# Editing a nanobody against a YraN family protein

The target, a YraN family protein from Vampirovibrio: MSQAGNQTGHRGEQIAQLFLRQKGFRIEALNWRWGKNGEIDLVVFHPEVKLLAFVEVKTRKSLAQGSPQEAVDQKKIHQILSLAEAYLSTHPVSADVSIRFDVIAIYFPGGAQPANITHIESAFTSNDA

The starting binder, a nanobody: QVQLQESGGGLVQAGGSLRLSCAASGNTSNISMSGWYRQAPGKERELVAGIAWNGTLYYADSVKGRFTISRDNAKNTVYLQMNSLKPEDTAVYYCAVSRWIVSGGMRRRRYWGQGTQVTVSS

Folding the sequences together gives this model.
């Protein structure tokens, strides 16, 4: 990403928030961090199904780079799981709340016109670590 | 499934030290995080220190530099060394462990000890 990439990433995160709200999620945290261990892009809760999701947002400008990049590698899985442990240790949830790790991939097809959104539910679990 | 027994609490003067121990028994496999929490009267239970399965350490800002969490996997025991104790550290201290449950969906299961009182007098 060039020096303008902050605007595209910010726009992607805003699109993901709206998309998730339209699916019934409440935003619990944005860019949540614990120390120097990185960040979780979105933490969202769906009250009807009692689901807390930790969401990674990926943005891209080209389909040629998109499909393999929707996967989450082992280092990222370990990082997200570790941050989720910290989040849950400081924000208790009841035992009947389901936990999920999702990816939202946003493709900008060139220029300003409509983003394509792919929501990958359960992109990984703790078994993938 | 997991039973936790805390020990090492008590009464100590400000500036003193205590070491808390948490022995885990039962099914102790697949623990994803172990930690110490505390609850003072009229306050919510808060995380004091944690140690994740991969060794990552977490400390509340209020105890950083004074408290040290450590783990002995051979004894299934987690320790909290508390130095330079202050009256504000007075609380019931709880050991907790968590694991991920992946069966149809993913859930987090947490187990708690019964707590041990720490009282720091001025």
């Amino acid at each position: 990403m060039s020096q303008a990439g902050n605007q595209t990433g910010h726009r992607g995160e805003q699109i993901a928030q709206l998309f998730l709200r339209q699916k019934g999620f409440r935003i619990e945290a944005l860019n949540w961090r614990w120390g120097k261990n990185g960040e979780i892009d979105l933490v969202v809760f769906h009250p009807e199904v009692k689901l807390l999701a930790f969401v990674e947002v990926k943005t891209r400008k080209s389909l040629a780079q998109g499909s393999p990049q929707e996967a989450v590698d082992q280092k990222k899985i370990h990082q997200i799981l570790s941050l989720a442990e910290a989040y849950l240790s400081t924000h208790p949830v009841s035992a009947d709340v389901s936990i999920r790790f999702d990816v939202i991939a946003i493709y900008f097809p060139g220029g300003a016109q409509p983003a394509n959104i792919t929501h990958i539910e359960s992109a990984f679990t703790s078994n993938d670590a | 499934q997991v039973q936790l027994q805390e020990s090492g609490g008590g009464l100590v003067q400000a500036g003193g030290s205590l070491r808390l121990s948490c022995a885990a028994s039962g099914n102790t496999s697949n623990i994803s995080m172990s930690g110490w929490y505390r609850q003072a009267p009229g306050k919510e239970r808060e995380l004091v220190a944690g140690i994740a399965w991969n060794g990552t350490l977490y400390y509340a800002d209020s105890v950083k530099g004074r408290f040290t969490i450590s783990r002995d996997n051979a004894k299934n025991t987690v320790y909290l060394q508390m130095n330079s104790l202050k009256p504000e550290d007075t609380a019931v201290y709880y050991c907790a462990v968590s694991r991920w449950i992946v069966s149809g969906g993913m859930r987090r299961r947490r187990y708690w000890g019964q707590g041990t009182q720490v009282t720091v007098s001025s």

Residues are numbered sequentially along each chain, without an antibody scheme. The site centers on a target helix spanning His78 to Thr90, together with Trp34, a strand carrying Ile99 and Phe101, and a patch around Ser126. The nanobody's CDR2 loop meets the helix near target Ser82, while CDR3 spans helix and strand. Binder Ser32, Met33, Trp100 and Arg108 converge on target Glu85.

Every structure and binding outcome here is a computer prediction, not a measurement. Each variant is built on the baseline, the best design so far.

## Tyr58→Phe and Tyr59→Asp

The binder bearing Tyr58→Phe and Tyr59→Asp in CDR2 is predicted to stick to the target better than the starting design.

Tyr58 rests against target Trp34 and Ala86 and hydrogen-bonds to Ser82. Phenylalanine, lacking the hydroxyl, gives up that bonding but packs more widely, adding target Asn37, Ser82 and Leu83. The binder's backbone also gains hydrogen bonds, from Asp59 to target Trp34 and from Leu57 to target Asn37. The loop seems to sit more snugly, though this variant alone cannot apportion the credit. Both edits enter the baseline.

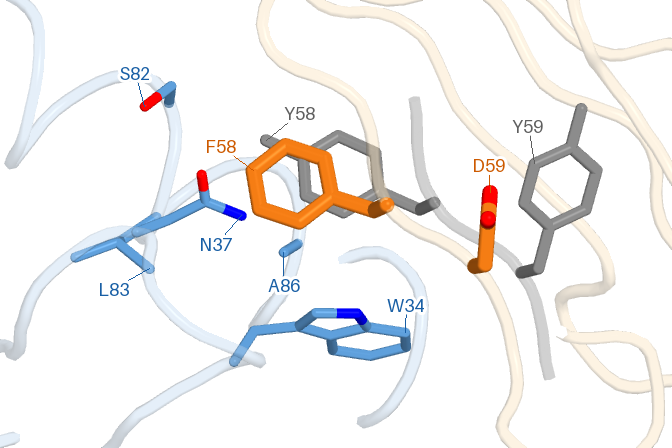
Tyr58→Phe and Tyr59→Asp, with old side chains gray, new ones orange, and target Trp34, Asn37, Ser82, Leu83 and Ala86 blue. In every panel, a dashed line is a polar contact in that particular model; the text counts only contacts that most of the models share.

## Phe58→Gln

In the predictions, Phe58→Gln appears to compromise binding severely. Glutamine still touches target Trp34 and Ala86, and hydrogen-bonds to the latter's backbone, but it loses the ring's packing against Asn37, Ser82 and Leu83. A flexible, polar amide is probably a poor substitute for a flat, nonpolar surface here. Phe58 stays.

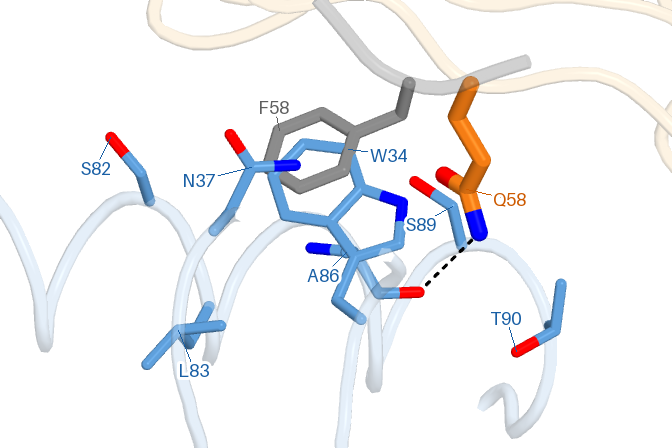
Phe58→Gln among target residues including Trp34, Asn37, Ser82, Leu83 and Ala86.

## Met33→Ile and Asn54→Arg

Owing to Met33→Ile in CDR1 and Asn54→Arg in CDR2, the modelled complex weakens. Isoleucine lies against target Glu85, as methionine does. Arginine turns a glancing contact with target His78 into packing and a hydrogen bond, but neighboring binder Trp53 loses its hold on target His78, Leu81 and Ser82. That trade may be the cost, although the two edits are not tested apart. Neither is kept.

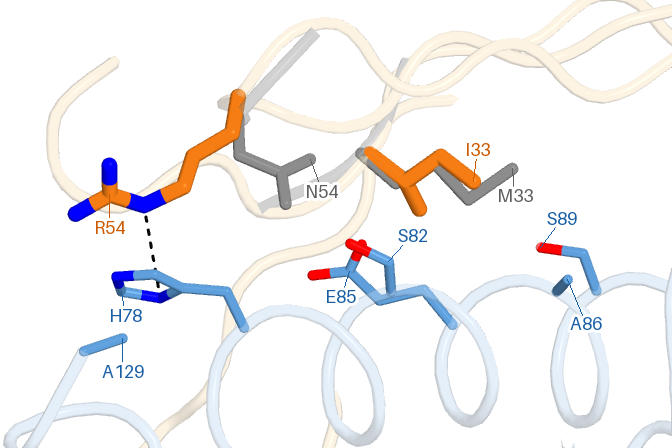
Met33→Ile and Asn54→Arg, with target His78, Ser82, Glu85 and Ser89.

## Asp59→Tyr

With Asp59→Tyr, the binder regains its original residue, and its predicted affinity holds steady. Either residue hydrogen-bonds to target Trp34 through its backbone, so aspartate is not needed for that bond. This variant differs from the start only by Tyr58→Phe, which points to that edit as the source of the earlier gain. The baseline retains Asp59.

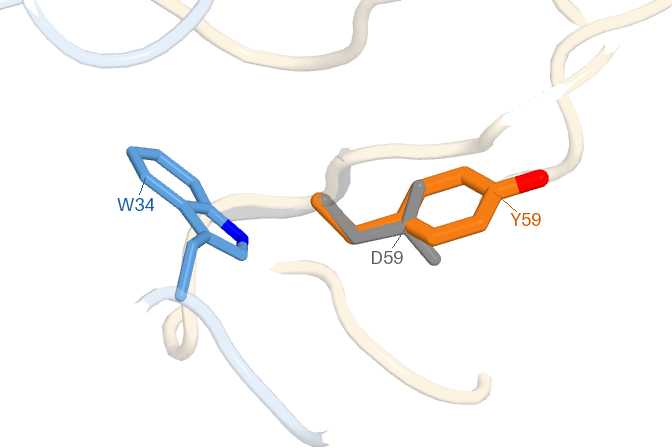
Asp59→Tyr beside target Trp34.

## Asp59→Trp and Arg107→Glu

Bottom line on Asp59→Trp and Arg107→Glu: much poorer predicted binding. Trp59 loses the backbone bond to target Trp34. Binder Leu57 and Phe58 both let go of target Asn37, and Phe58 also leaves target Leu83.

In CDR3, Arg107 brushes target Ala95 and the strand from Val97 to Ile99, whereas glutamate finds no lasting contact. The added bulk in CDR2, the reversed charge in CDR3, or both could be responsible. The pair is dropped.

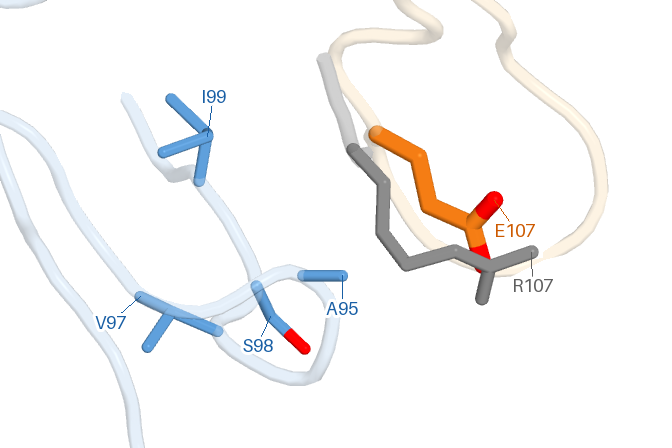
Arg107→Glu, with target Ala95, Val97, Ser98 and Ile99.

## Phe58→Gly

The binder bearing Phe58→Gly is expected to stick less well than the baseline. Without a side chain, the position only grazes target Trp34. Its binder neighbors pick up some contacts: Leu57 settles against target Trp34 and Ser82, and Thr56 hydrogen-bonds to that serine. This partial compensation may be why glycine costs less than glutamine, but the baseline keeps its ring.

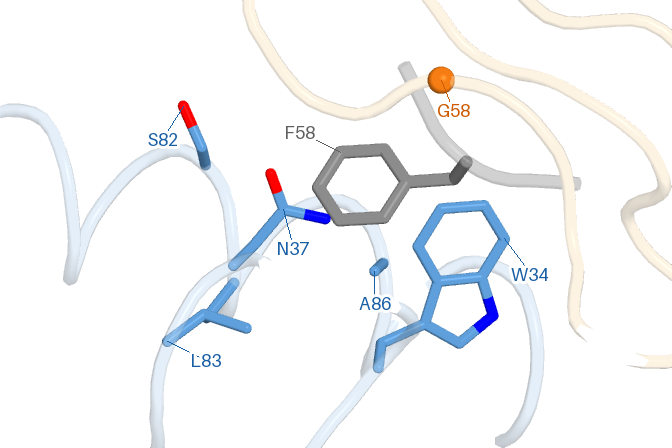
Phe58→Gly, with target Trp34, Asn37, Ser82, Leu83 and Ala86.

## Met33→Asn and Trp100→His

As computed, combining Met33→Asn with Trp100→His appears to compromise binding badly. The variant cannot be placed reliably on the target, so its contacts are unknown.

In the baseline, Met33 leans on target Glu85. Trp100, in CDR3, hydrogen-bonds to that glutamate and packs against it and target Leu88, Ile99, Phe101 and Ser126. Histidine's smaller, more polar ring plausibly cannot fill this space, though losing methionine may also matter. Both edits are discarded.

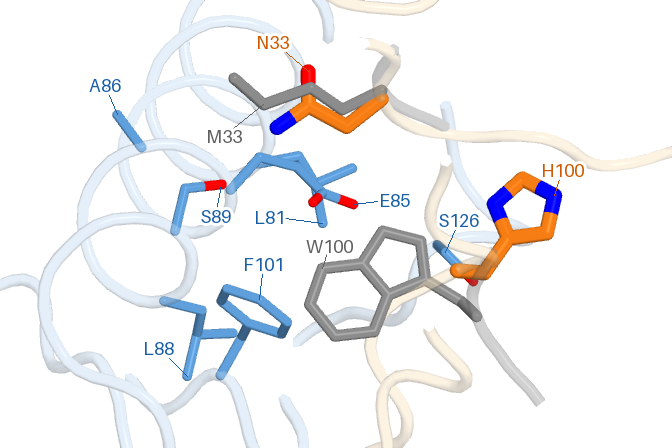
Trp100→His and Met33→Asn laid onto the earlier design's pose, with target Leu81, Glu85, Leu88, Phe101 and Ser126.

## Leu57→Pro

Owing to Leu57→Pro in CDR2, the complex is predicted to weaken. The backbone hydrogen bond to target Asn37 disappears, binder Thr56 and Phe58 lose their packing against that residue, and Phe58 comes off target Ser82. Proline has no backbone NH and restricts the chain's shape, and either property could explain the disruption. Leu57 remains.

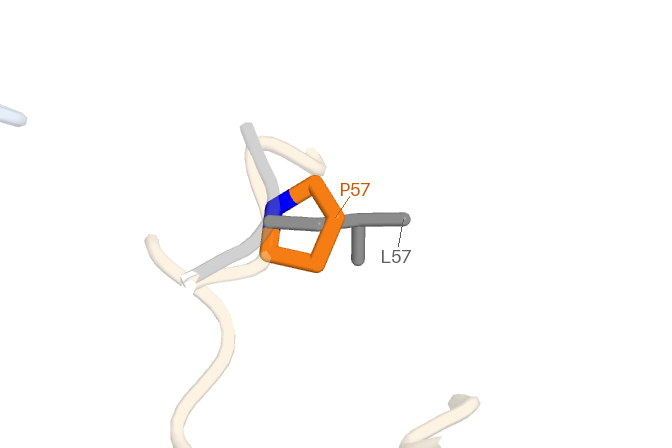
Leu57→Pro, with no target residue near enough to be drawn.

## Asn54→Phe

When Asn54→Phe modifies the binder, its computed affinity falls. Asparagine only skims target His78 and Ser82, while phenylalanine packs against His78 and Leu81. However, binder Trp53 again loses target His78, Leu81 and Ser82, as in the variant containing Arg54. A large residue at position 54 seems to compete with its neighbor for the same stretch of helix. The edit is not kept.

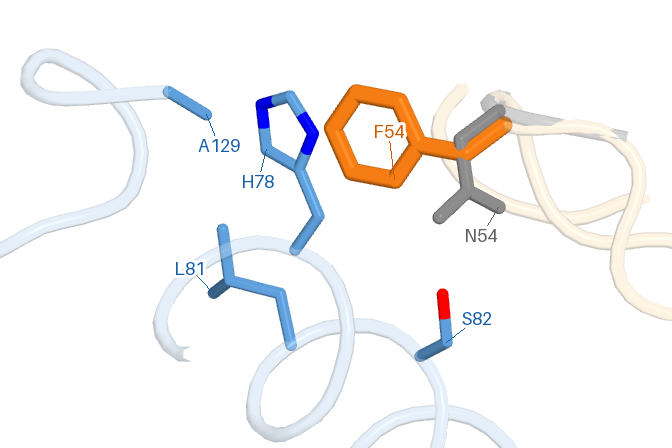
Asn54→Phe, with target His78, Leu81, Ser82 and Ala129.

## Ser32→Arg and Trp100→Arg

Bottom line on Ser32→Arg in CDR1 and Trp100→Arg in CDR3: far poorer modelled binding. Arg32 touches target Glu85 without serine's hydrogen bond. Of tryptophan's broad set of target contacts, Arg100 keeps only Ser126. The backbone pairing between binder Met106 and target Ile99 also breaks.

Positive charge might look attractive near a glutamate, but neither new arginine forms a salt bridge, and arginine is probably ill suited to the nonpolar surface that Trp100 covers. The baseline is unchanged.

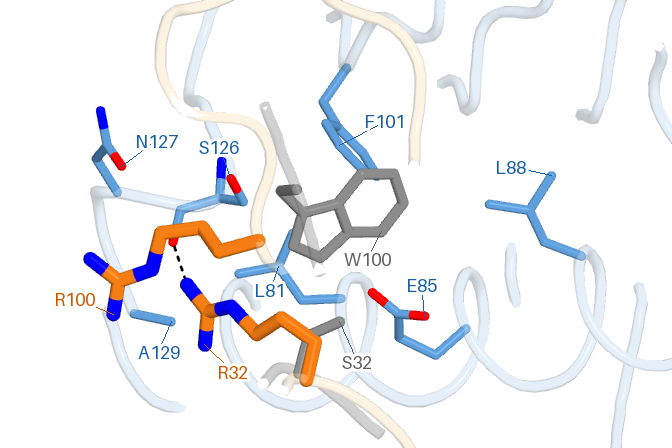
Trp100→Arg and Ser32→Arg, with target Leu81, Glu85, Leu88, Phe101 and Ser126.

## Arg108→Gly

The binder bearing Arg108→Gly in CDR3 is predicted to stick far worse than the baseline. Arg108 forms a salt bridge with target Glu85, lies along Leu88 and hydrogen-bonds to Ser89. Glycine does none of this. Binder Ser98 also loses its bond to target Glu85, and Trp100 its contact with target Leu88, suggesting that a side chain at 108 helps organize the loop. The edit is dropped.

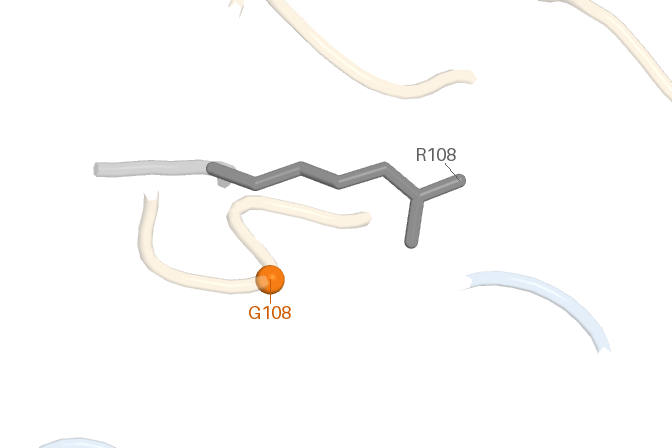
Arg108→Gly, with the old binder laid onto the new pose and no target residue close enough to be drawn.

## Arg108→Trp

In the predictions, Arg108→Trp appears to boost binding. Tryptophan keeps the packing against target Leu88 and replaces the salt bridge to Glu85 with a hydrogen bond. It gives up the bond to target Ser89, but binder Arg110 now reaches that residue's backbone. Binder Trp100 gains target Leu81 and Ala84, while binder Trp53 and Leu47 shed some contacts.

Position 108 therefore seems to need bulk and a hydrogen-bond donor more than a charge. Trp108 joins the baseline.

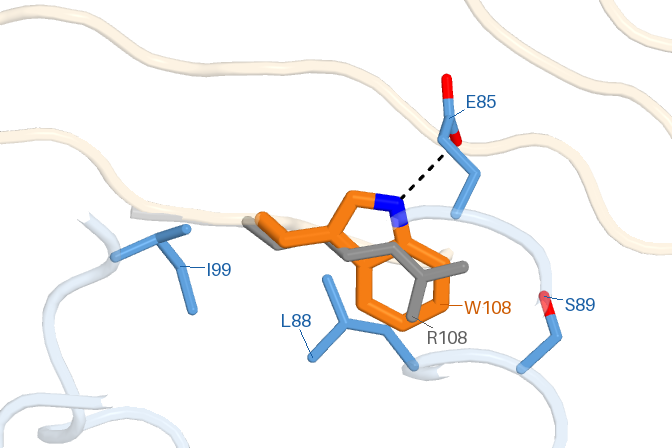
Arg108→Trp, with target Glu85, Leu88, Ser89 and Ile99.

## Ser32→Arg

With Ser32→Arg alone, the modelled complex stays about as strong as before. A salt bridge to target Glu85 replaces serine's hydrogen bond, while binder Tyr37 and Leu47 lose some packing, perhaps offsetting any gain. This suggests that Trp100→Arg drives the loss in the earlier pair, although the baseline has since changed at position 108. Ser32 stays.

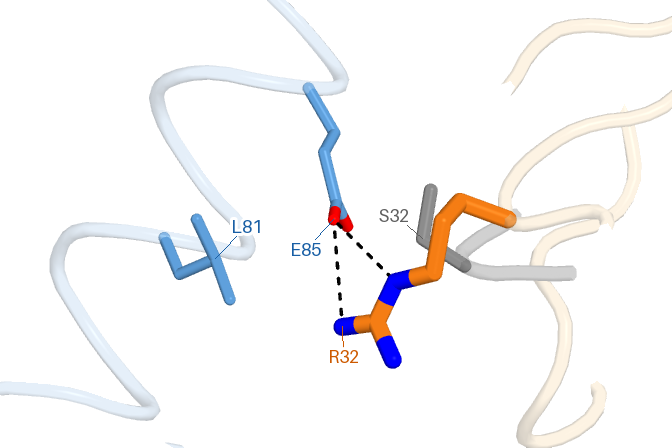
Ser32→Arg beside target Leu81 and Glu85.

## Arg107→Lys

Arg107→Lys modifies CDR3, and the binder's expected affinity holds steady. Both side chains are long and positive, and both merely skim the target from Ala95 to Ile99. A conservative swap at the rim plausibly has little to disturb. The baseline keeps Arg107.

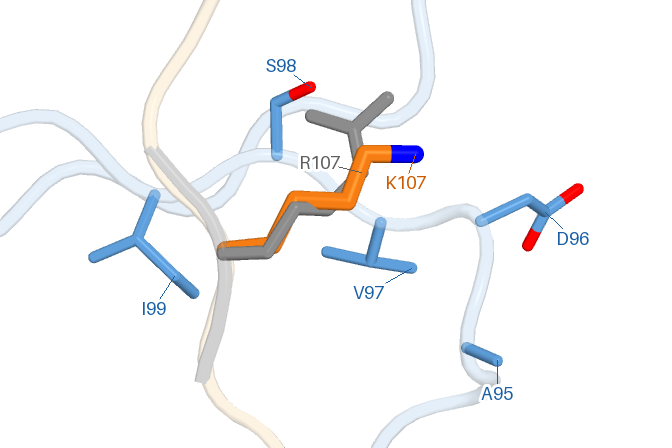
Arg107→Lys alongside target Ala95 through Ile99.

## Leu57→Asn

Bottom line on Leu57→Asn: predicted binding is essentially unaffected. Unlike proline, asparagine preserves the backbone hydrogen bond to target Asn37. Since a polar and a nonpolar residue serve about equally well, the backbone is probably what counts here. The edit is not carried forward.

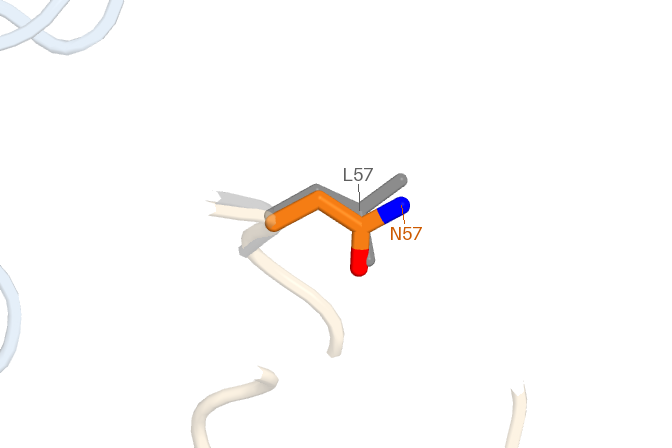
Leu57→Asn, with no target residue near enough to show.

## The final design

The best design carries Tyr58→Phe, Tyr59→Asp and Arg108→Trp. It is predicted to bind far better than the start, with a confidently modelled interface.

Its sequence: QVQLQESGGGLVQAGGSLRLSCAASGNTSNISMSGWYRQAPGKERELVAGIAWNGTLFDADSVKGRFTISRDNAKNTVYLQMNSLKPEDTAVYYCAVSRWIVSGGMRWRRYWGQGTQVTVSS

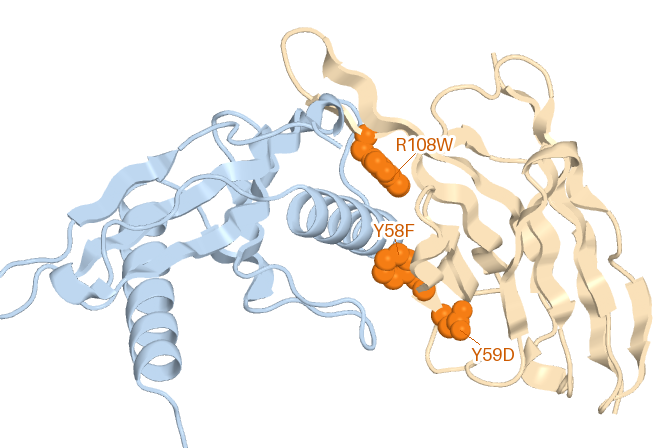
The whole final complex, with the target pale blue, the binder pale orange and side chains that differ from the start as orange spheres.

## What this target wants from a binder

The predictions favor aromatic side chains at binder positions 58, 100 and 108. Phenylalanine at 58 covers the patch between target Trp34 and the helix. Tryptophans at 100 and 108 each combine packing against target Leu88 with a hydrogen bond to Glu85. Backbone hydrogen bonds support them, linking binder positions 57, 59 and 106 to target Asn37, Trp34 and Ile99, respectively.

The modelled binder tolerates arginine at 32, asparagine at 57, tyrosine at 59 and lysine at 107. The predictions argue against glycine at 58 or 108, glutamine at 58, proline at 57, bulk at 54 and, on the evidence of paired edits, replacing Trp100. Around target Glu85, they favor close packing with hydrogen bonds over extra positive charge.